User: How can a nanobody grip a helical surface crowded with acidic side chains and offering only scattered hydrophobic footholds? The target is DNA-directed RNA polymerase subunit Rpo4 from a Candidatus Methanomethylophilaceae archaeon.

Target: MSEEKYISLAEIKDLLTAESEKRAENGIEFNAVQKSALMHAQTLAVLDADQTEELVSEVIQLDFFQSKSVPEYVAYRVADCLPKYPEEVRAIFSKERIPLENEDISSIIDIVAKYL

Starting nanobody: QVQLVESGGGVVQAGGSLRLSCAASGSIFKIINMAWYRQAPGNVRRLVAAIFAKNGRTNYEDSVRGRFTISRDNAENTVSLQMNSLKPEDTAIYYCNVIFKSRPGSGLQQSWGQGTQVTVSS

Computed backbone of the complex, before any changes:
């Protein structure tokens, strides 16, 4: 039974960037498809890896994350999506069996606002 | 394995001060955040203050802002909570927490102390 590693958009961006730089050192450039993939990752990943870790740490420190046993990967989805409105938070939790109070949702929005 | 050792709890009269200290030891690659939580009788454990290792940024629960100060000693992986102007409602078990990575590619992990009692009498 394996535990799948959760990979953030920031980590994906870092991995693709490092590969691009490694290839450039050897005189090998990404092709058009690879360059497009890197550009999309750069566009989607708003936070860098350090900011992602900081935001995730704040989210998992929320009272309801602890008391309602929210899985850690949900905090990474928060960092990747950066929800600004309650309906966006609800969408992130839509597959979870976790009842959200308005206060829970507001706490996430308040944290995300610090990184915007 | 990461262990947290708390100290500094006790009994104090309202208006008094206490300083809590917590040292982290074990296999730590990178500390993200260190924090103090508290749990009053009959209540859930709640965040009191947190400090980010990289930039020293702090967060405080509203009820303690201006009275409590969290600080960190990077050299010893120690976090402290200076608690001033204590009130009876600050009475709780205080827990140290660390959020860290054990290896460069690992996810975030948490470790907790065993707690130290703070009692503020009228």

Model: It has to complement those charges while fitting the helices closely. All contacts and outcomes here are computed from predicted structures of the interface, not measured. Numbering runs sequentially along each chain rather than following an antibody scheme.

User: Is there any binding benefit from N33L with A35Q?

Model: In the binder's CDR1, Asn33 hydrogen-bonds to target Gln61, which Ala35 only grazes. The pair is a large predicted liability, and no reliable pose emerges. Leucine cannot make that bond, and glutamine may crowd the spot.

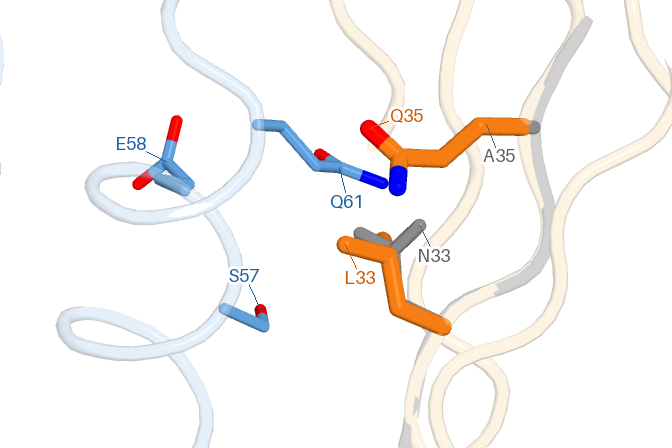
N33L and A35Q laid onto the baseline pose near target Ser57, Glu58 and Gln61, with old side chains gray, new ones orange and target residues blue. Only one of the repeated predictions is pictured each time, with dashes for its possible hydrogen bonds; the description keeps to bonds found in a majority of the models.

User: Would ordering N33R with L108F give me a better binder?

Model: Besides Asn33, this replaces CDR3's Leu108, which rests against target Val56. The prediction is a far worse binder with no dependable pose. Either larger side chain might fit poorly.

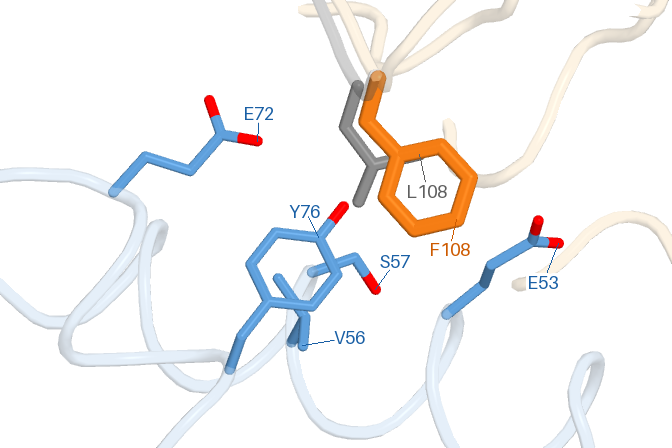
L108F laid onto the baseline pose near target Glu53, Val56 and Tyr76.

User: What would you expect from I32L, A50F and F52L?

Model: Ile32 lies against target Glu53. In CDR2, Ala50 skims target Gln61, and Phe52 covers target Glu54 and Glu58. Expect roughly unchanged binding, so the baseline stays. Both leucines keep the old contacts and Phe50 meets target Glu58 and Gln61, but binder Arg57 and Asn59 each lose a polar contact, perhaps offsetting the gain.

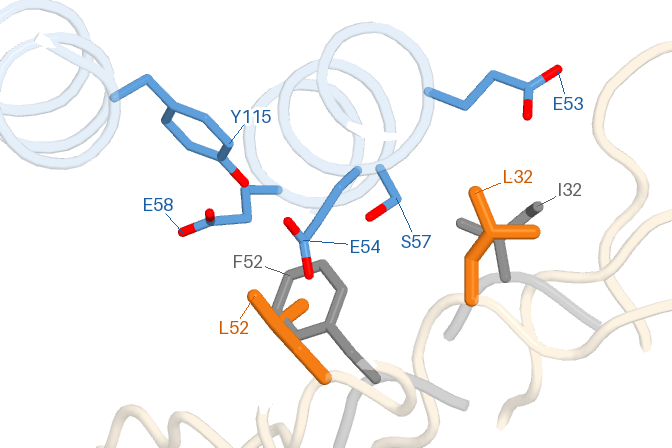
F52L and I32L beside target Glu53, Glu54 and Glu58.

User: Do N33H and G105H make a better or a worse binder?

Model: Asn33 bonds to target Gln61, while Gly105 hardly reaches target Lys5. The modelled binder is worse, and its placement is uncertain. Histidine can hydrogen-bond, but its ring may not fit where asparagine does.

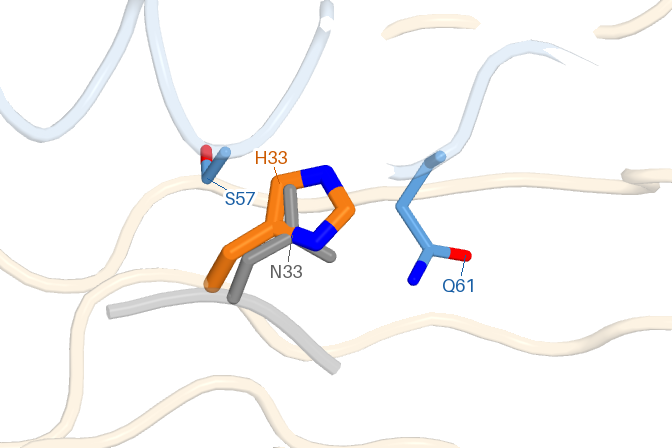
N33H beside target Ser57 and Gln61.

User: Do I99V and Q110H hold the target more firmly than the baseline does?

Model: In CDR3, Ile99 nestles against target Ser57, Ile60 and Gln61, and Gln110 brushes target Ile60 and Gln66. The predicted hold is far less firm. Valine may leave a gap, though there is no trustworthy pose to confirm it.

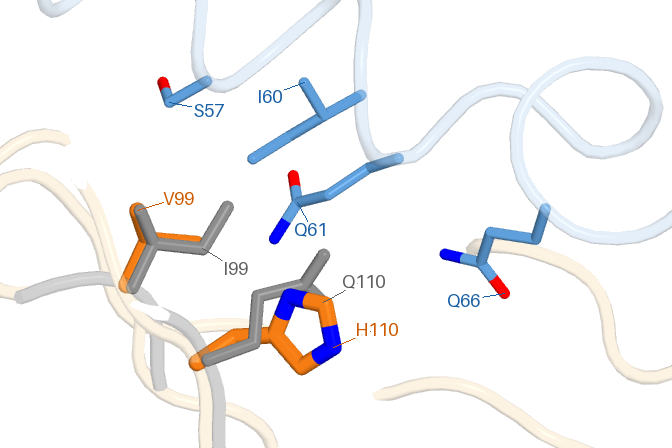
I99V and Q110H near target Ser57, Ile60, Gln61 and Gln66.

User: Does N33D with N55F hurt binding?

Model: Asn33 partners target Gln61, and Asn55 sits at the fringe of target Glu54. Predicted binding suffers badly, with no settled pose. The acidic surface may repel aspartate, although the phenylalanine could also be responsible.

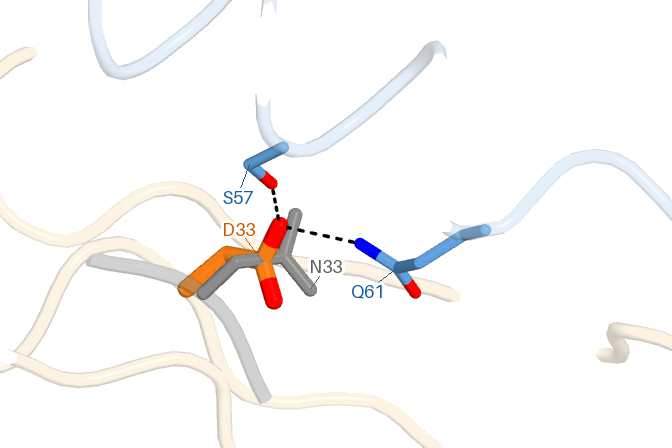
N33D near target Ser57 and Gln61.

User: Any benefit from I32V, K54Y and L108D?

Model: Ile32 touches target Glu53, Lys54 forms a salt bridge with target Asp50, and Leu108 contacts target Val56. No benefit is predicted: this variant is a major liability and finds no convincing pose. Removing a positive charge while adding a negative one probably suits this site poorly.

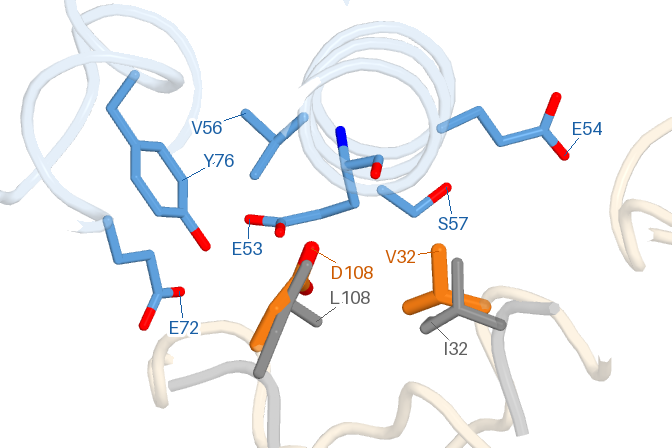
L108D and I32V near target Glu53, Val56 and Glu72.

User: Would K101N with G107W be a better binder to order?

Model: Lys101 pairs with the charge of target Glu53, and Gly107 just reaches target Tyr76. The computed result is an equivalent binder, so neither substitution is kept. Trp107 spreads over target Lys5, Tyr6, Glu72 and Tyr73, while Asn101 reduces the salt bridge to a hydrogen bond. The effects may cancel.

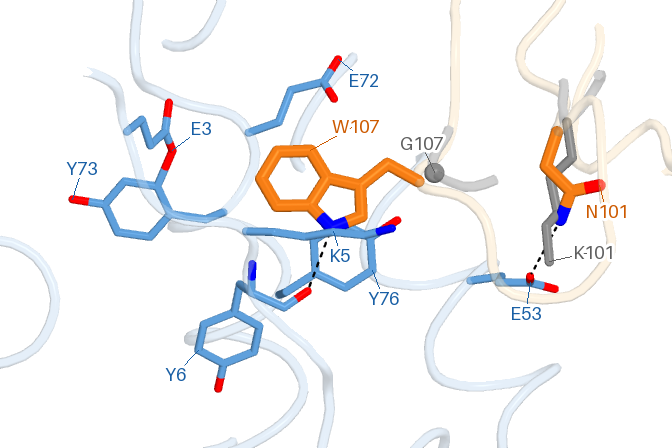
G107W and K101N with target Lys5, Tyr6, Glu53, Glu72 and Tyr73.

User: What should I expect from K54R with Q110H?

Model: Lys54 bridges to target Asp50, and Gln110 lightly touches target Ile60 and Gln66. Expect stronger binding, probably, and this variant becomes the baseline. Arg54 stays against Asp50 and takes over binder Arg57's salt bridge to target Glu54. His110 settles on Ile60 and hydrogen-bonds to target Glu72. Either substitution could explain the gain.

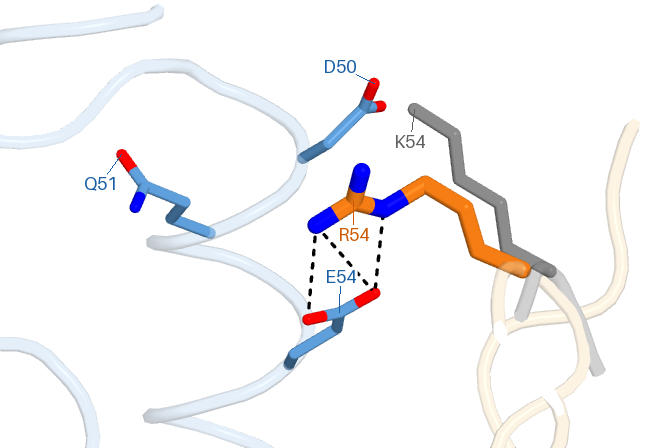
K54R beside target Asp50, Gln51 and Glu54.

User: Is the binder better or worse with I32W and L108F?

Model: Ile32 contacts target Glu53, and Leu108 now lies against target Glu53 and Val56. The prediction is much worse. Both rings touch more of the target, but binder Lys30 loses its salt bridges to target Asp50 and Glu53. The added bulk may displace those charge pairs.

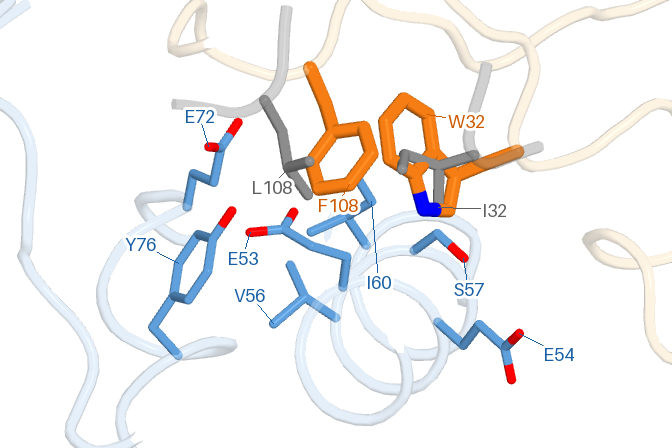
L108F and I32W with target Glu53, Val56, Ser57 and Ile60.

User: Would G107L, L108V and H110Q leave the target more firmly bound?

Model: In this baseline, Gly107 grazes target Lys5, Leu108 meets target Glu53 and Val56, and His110 engages target Ile60 and Glu72. The modelled grip is firmer, and all three substitutions carry forward. Leu107 lies against target Tyr6 and Tyr76, while Val108 touches Tyr76 and bonds to it through its own backbone. The restored Gln110 keeps histidine's contacts, suggesting that the gain comes from the loop's fit against the tyrosines.

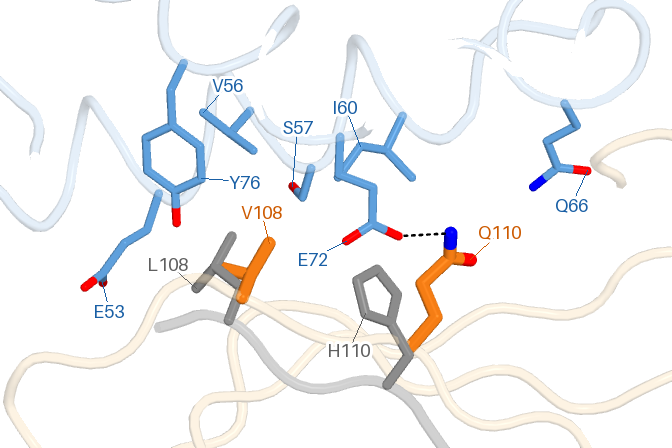
L108V and H110Q near target Val56, Ile60, Glu72 and Tyr76.

User: Do I99S and L107F hurt binding?

Model: Ile99 rests on target Ser57 and Gln61, and Leu107 on target Tyr6 and Tyr76. Yes, predicted binding weakens. Phe107 keeps both tyrosines and adds target Lys5, but Ser99 scarcely reaches its partners. Lost nonpolar packing at position 99 is a plausible cause.

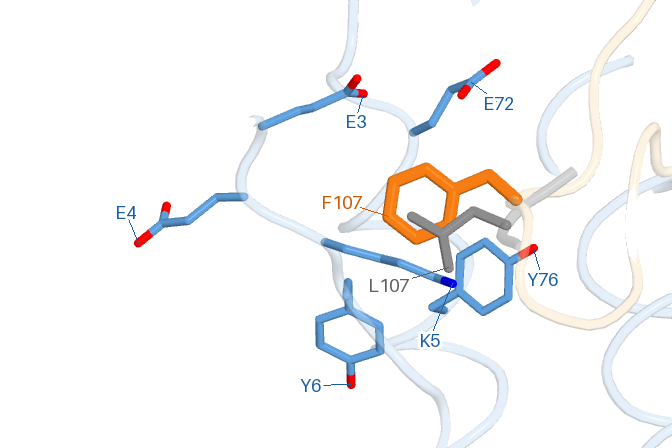
L107F beside target Lys5, Tyr6 and Tyr76.

User: Is anything gained from I99L with V108G?

Model: Ile99 sits against target Ser57 and Gln61, and Val108 holds target Tyr76. The pair is a severe predicted liability, leaving no credible pose. Leucine's different branching may fit badly, or glycine may loosen the loop.

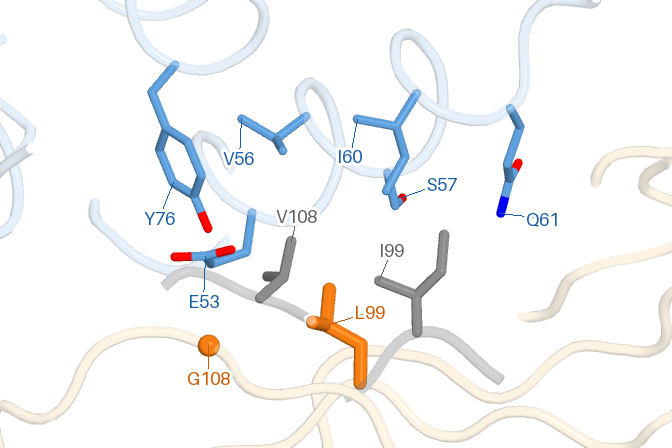
V108G and I99L near target Ser57, Gln61 and Tyr76.

User: Would ordering F52I with L107G improve on the baseline?

Model: Phe52 covers target Glu54 and Glu58, and Leu107 touches target Tyr6 and Tyr76. The prediction is an equivalent binder, so the baseline stands. Ile52 keeps both glutamates, binder Asn33 gains a bond to target Ser57, and binder Ile99 regains target Ile60. Gly107 gives up the tyrosine packing, possibly cancelling those gains.

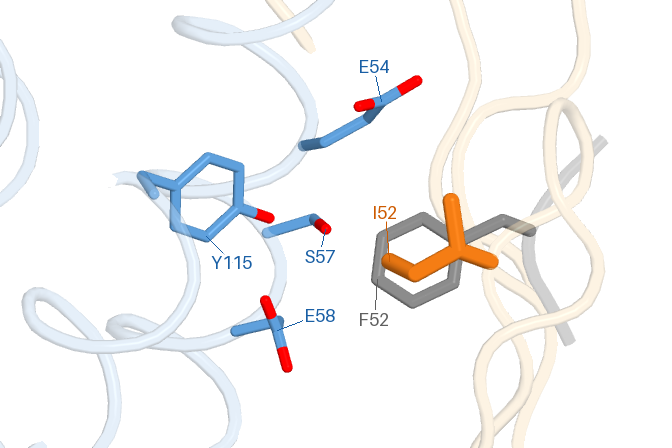
F52I beside target Glu54, Ser57 and Glu58.

User: And what would you expect from F52I with L107I?

Model: The starting contacts are the same, Phe52 on the target's glutamates and Leu107 on its tyrosines. Stronger binding is expected, and both substitutions are kept. The gains at target Ser57 and Ile60 recur, while Ile107 leans on target Tyr76. Only position 107 differs from the previous variant, so isoleucine outdoes glycine here, probably through that packing.

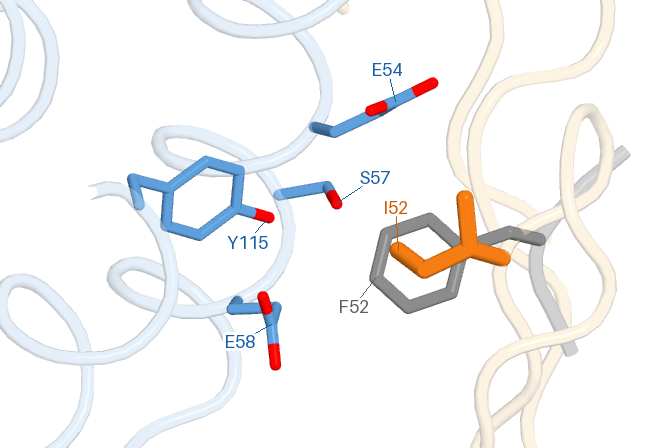
F52I with target Glu54, Glu58 and Tyr115.

User: Do N33H and R57M turn this into a better or a worse binder?

Model: Asn33 now bonds to target Ser57 and Gln61. Arg57 bridges to target Glu58 and bonds to target Tyr115, though it lies near the like charge of target Lys114. The predicted binder is far worse, with no reliable pose. Any relief from repulsion is probably outweighed by lost polar contacts or a poor histidine fit.

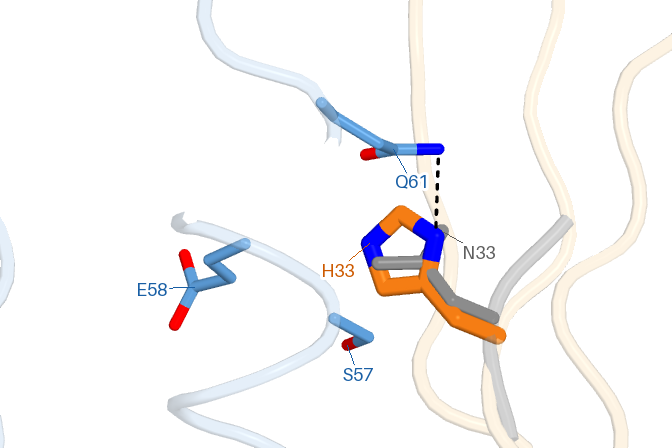
N33H near target Ser57, Glu58 and Gln61.

User: Which design comes out best?

Model: The one carrying F52I, K54R, G107I and L108V relative to the start. It is predicted to bind far better than the starting nanobody, with a confidently modelled interface.

Final design: QVQLVESGGGVVQAGGSLRLSCAASGSIFKIINMAWYRQAPGNVRRLVAAIIARNGRTNYEDSVRGRFTISRDNAENTVSLQMNSLKPEDTAIYYCNVIFKSRPGSIVQQSWGQGTQVTVSS

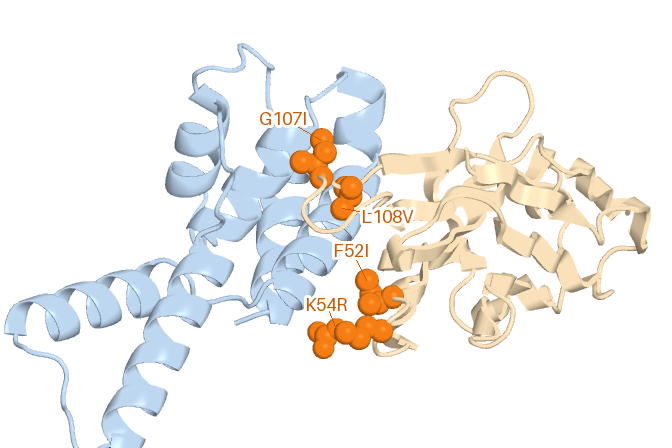
The final complex, with the target pale blue, the binder pale orange and side chains that differ from the start as orange spheres.

User: What does this target want from a binder?

Model: The predictions favor positive side chains facing its acids: binder Lys30, Arg54, Arg57 and Lys101 around target Asp50, Glu53, Glu54 and Glu58, plus binder Arg46 at target Asp63. Near target Ser57, Ile60 and Gln61, they favor keeping the binder's small, polar Asn33 and branched Ile99. Every variant replacing either fared worse, though always alongside another substitution.

Compact hydrophobic residues complete the fit, with binder Ile52 against the target's glutamates, and binder Ile107 and the Val108 backbone at target Tyr76. The predictions argue against adding negative charge, or adding bulk at binder positions 32 and 108 that gains contact at the cost of salt bridges.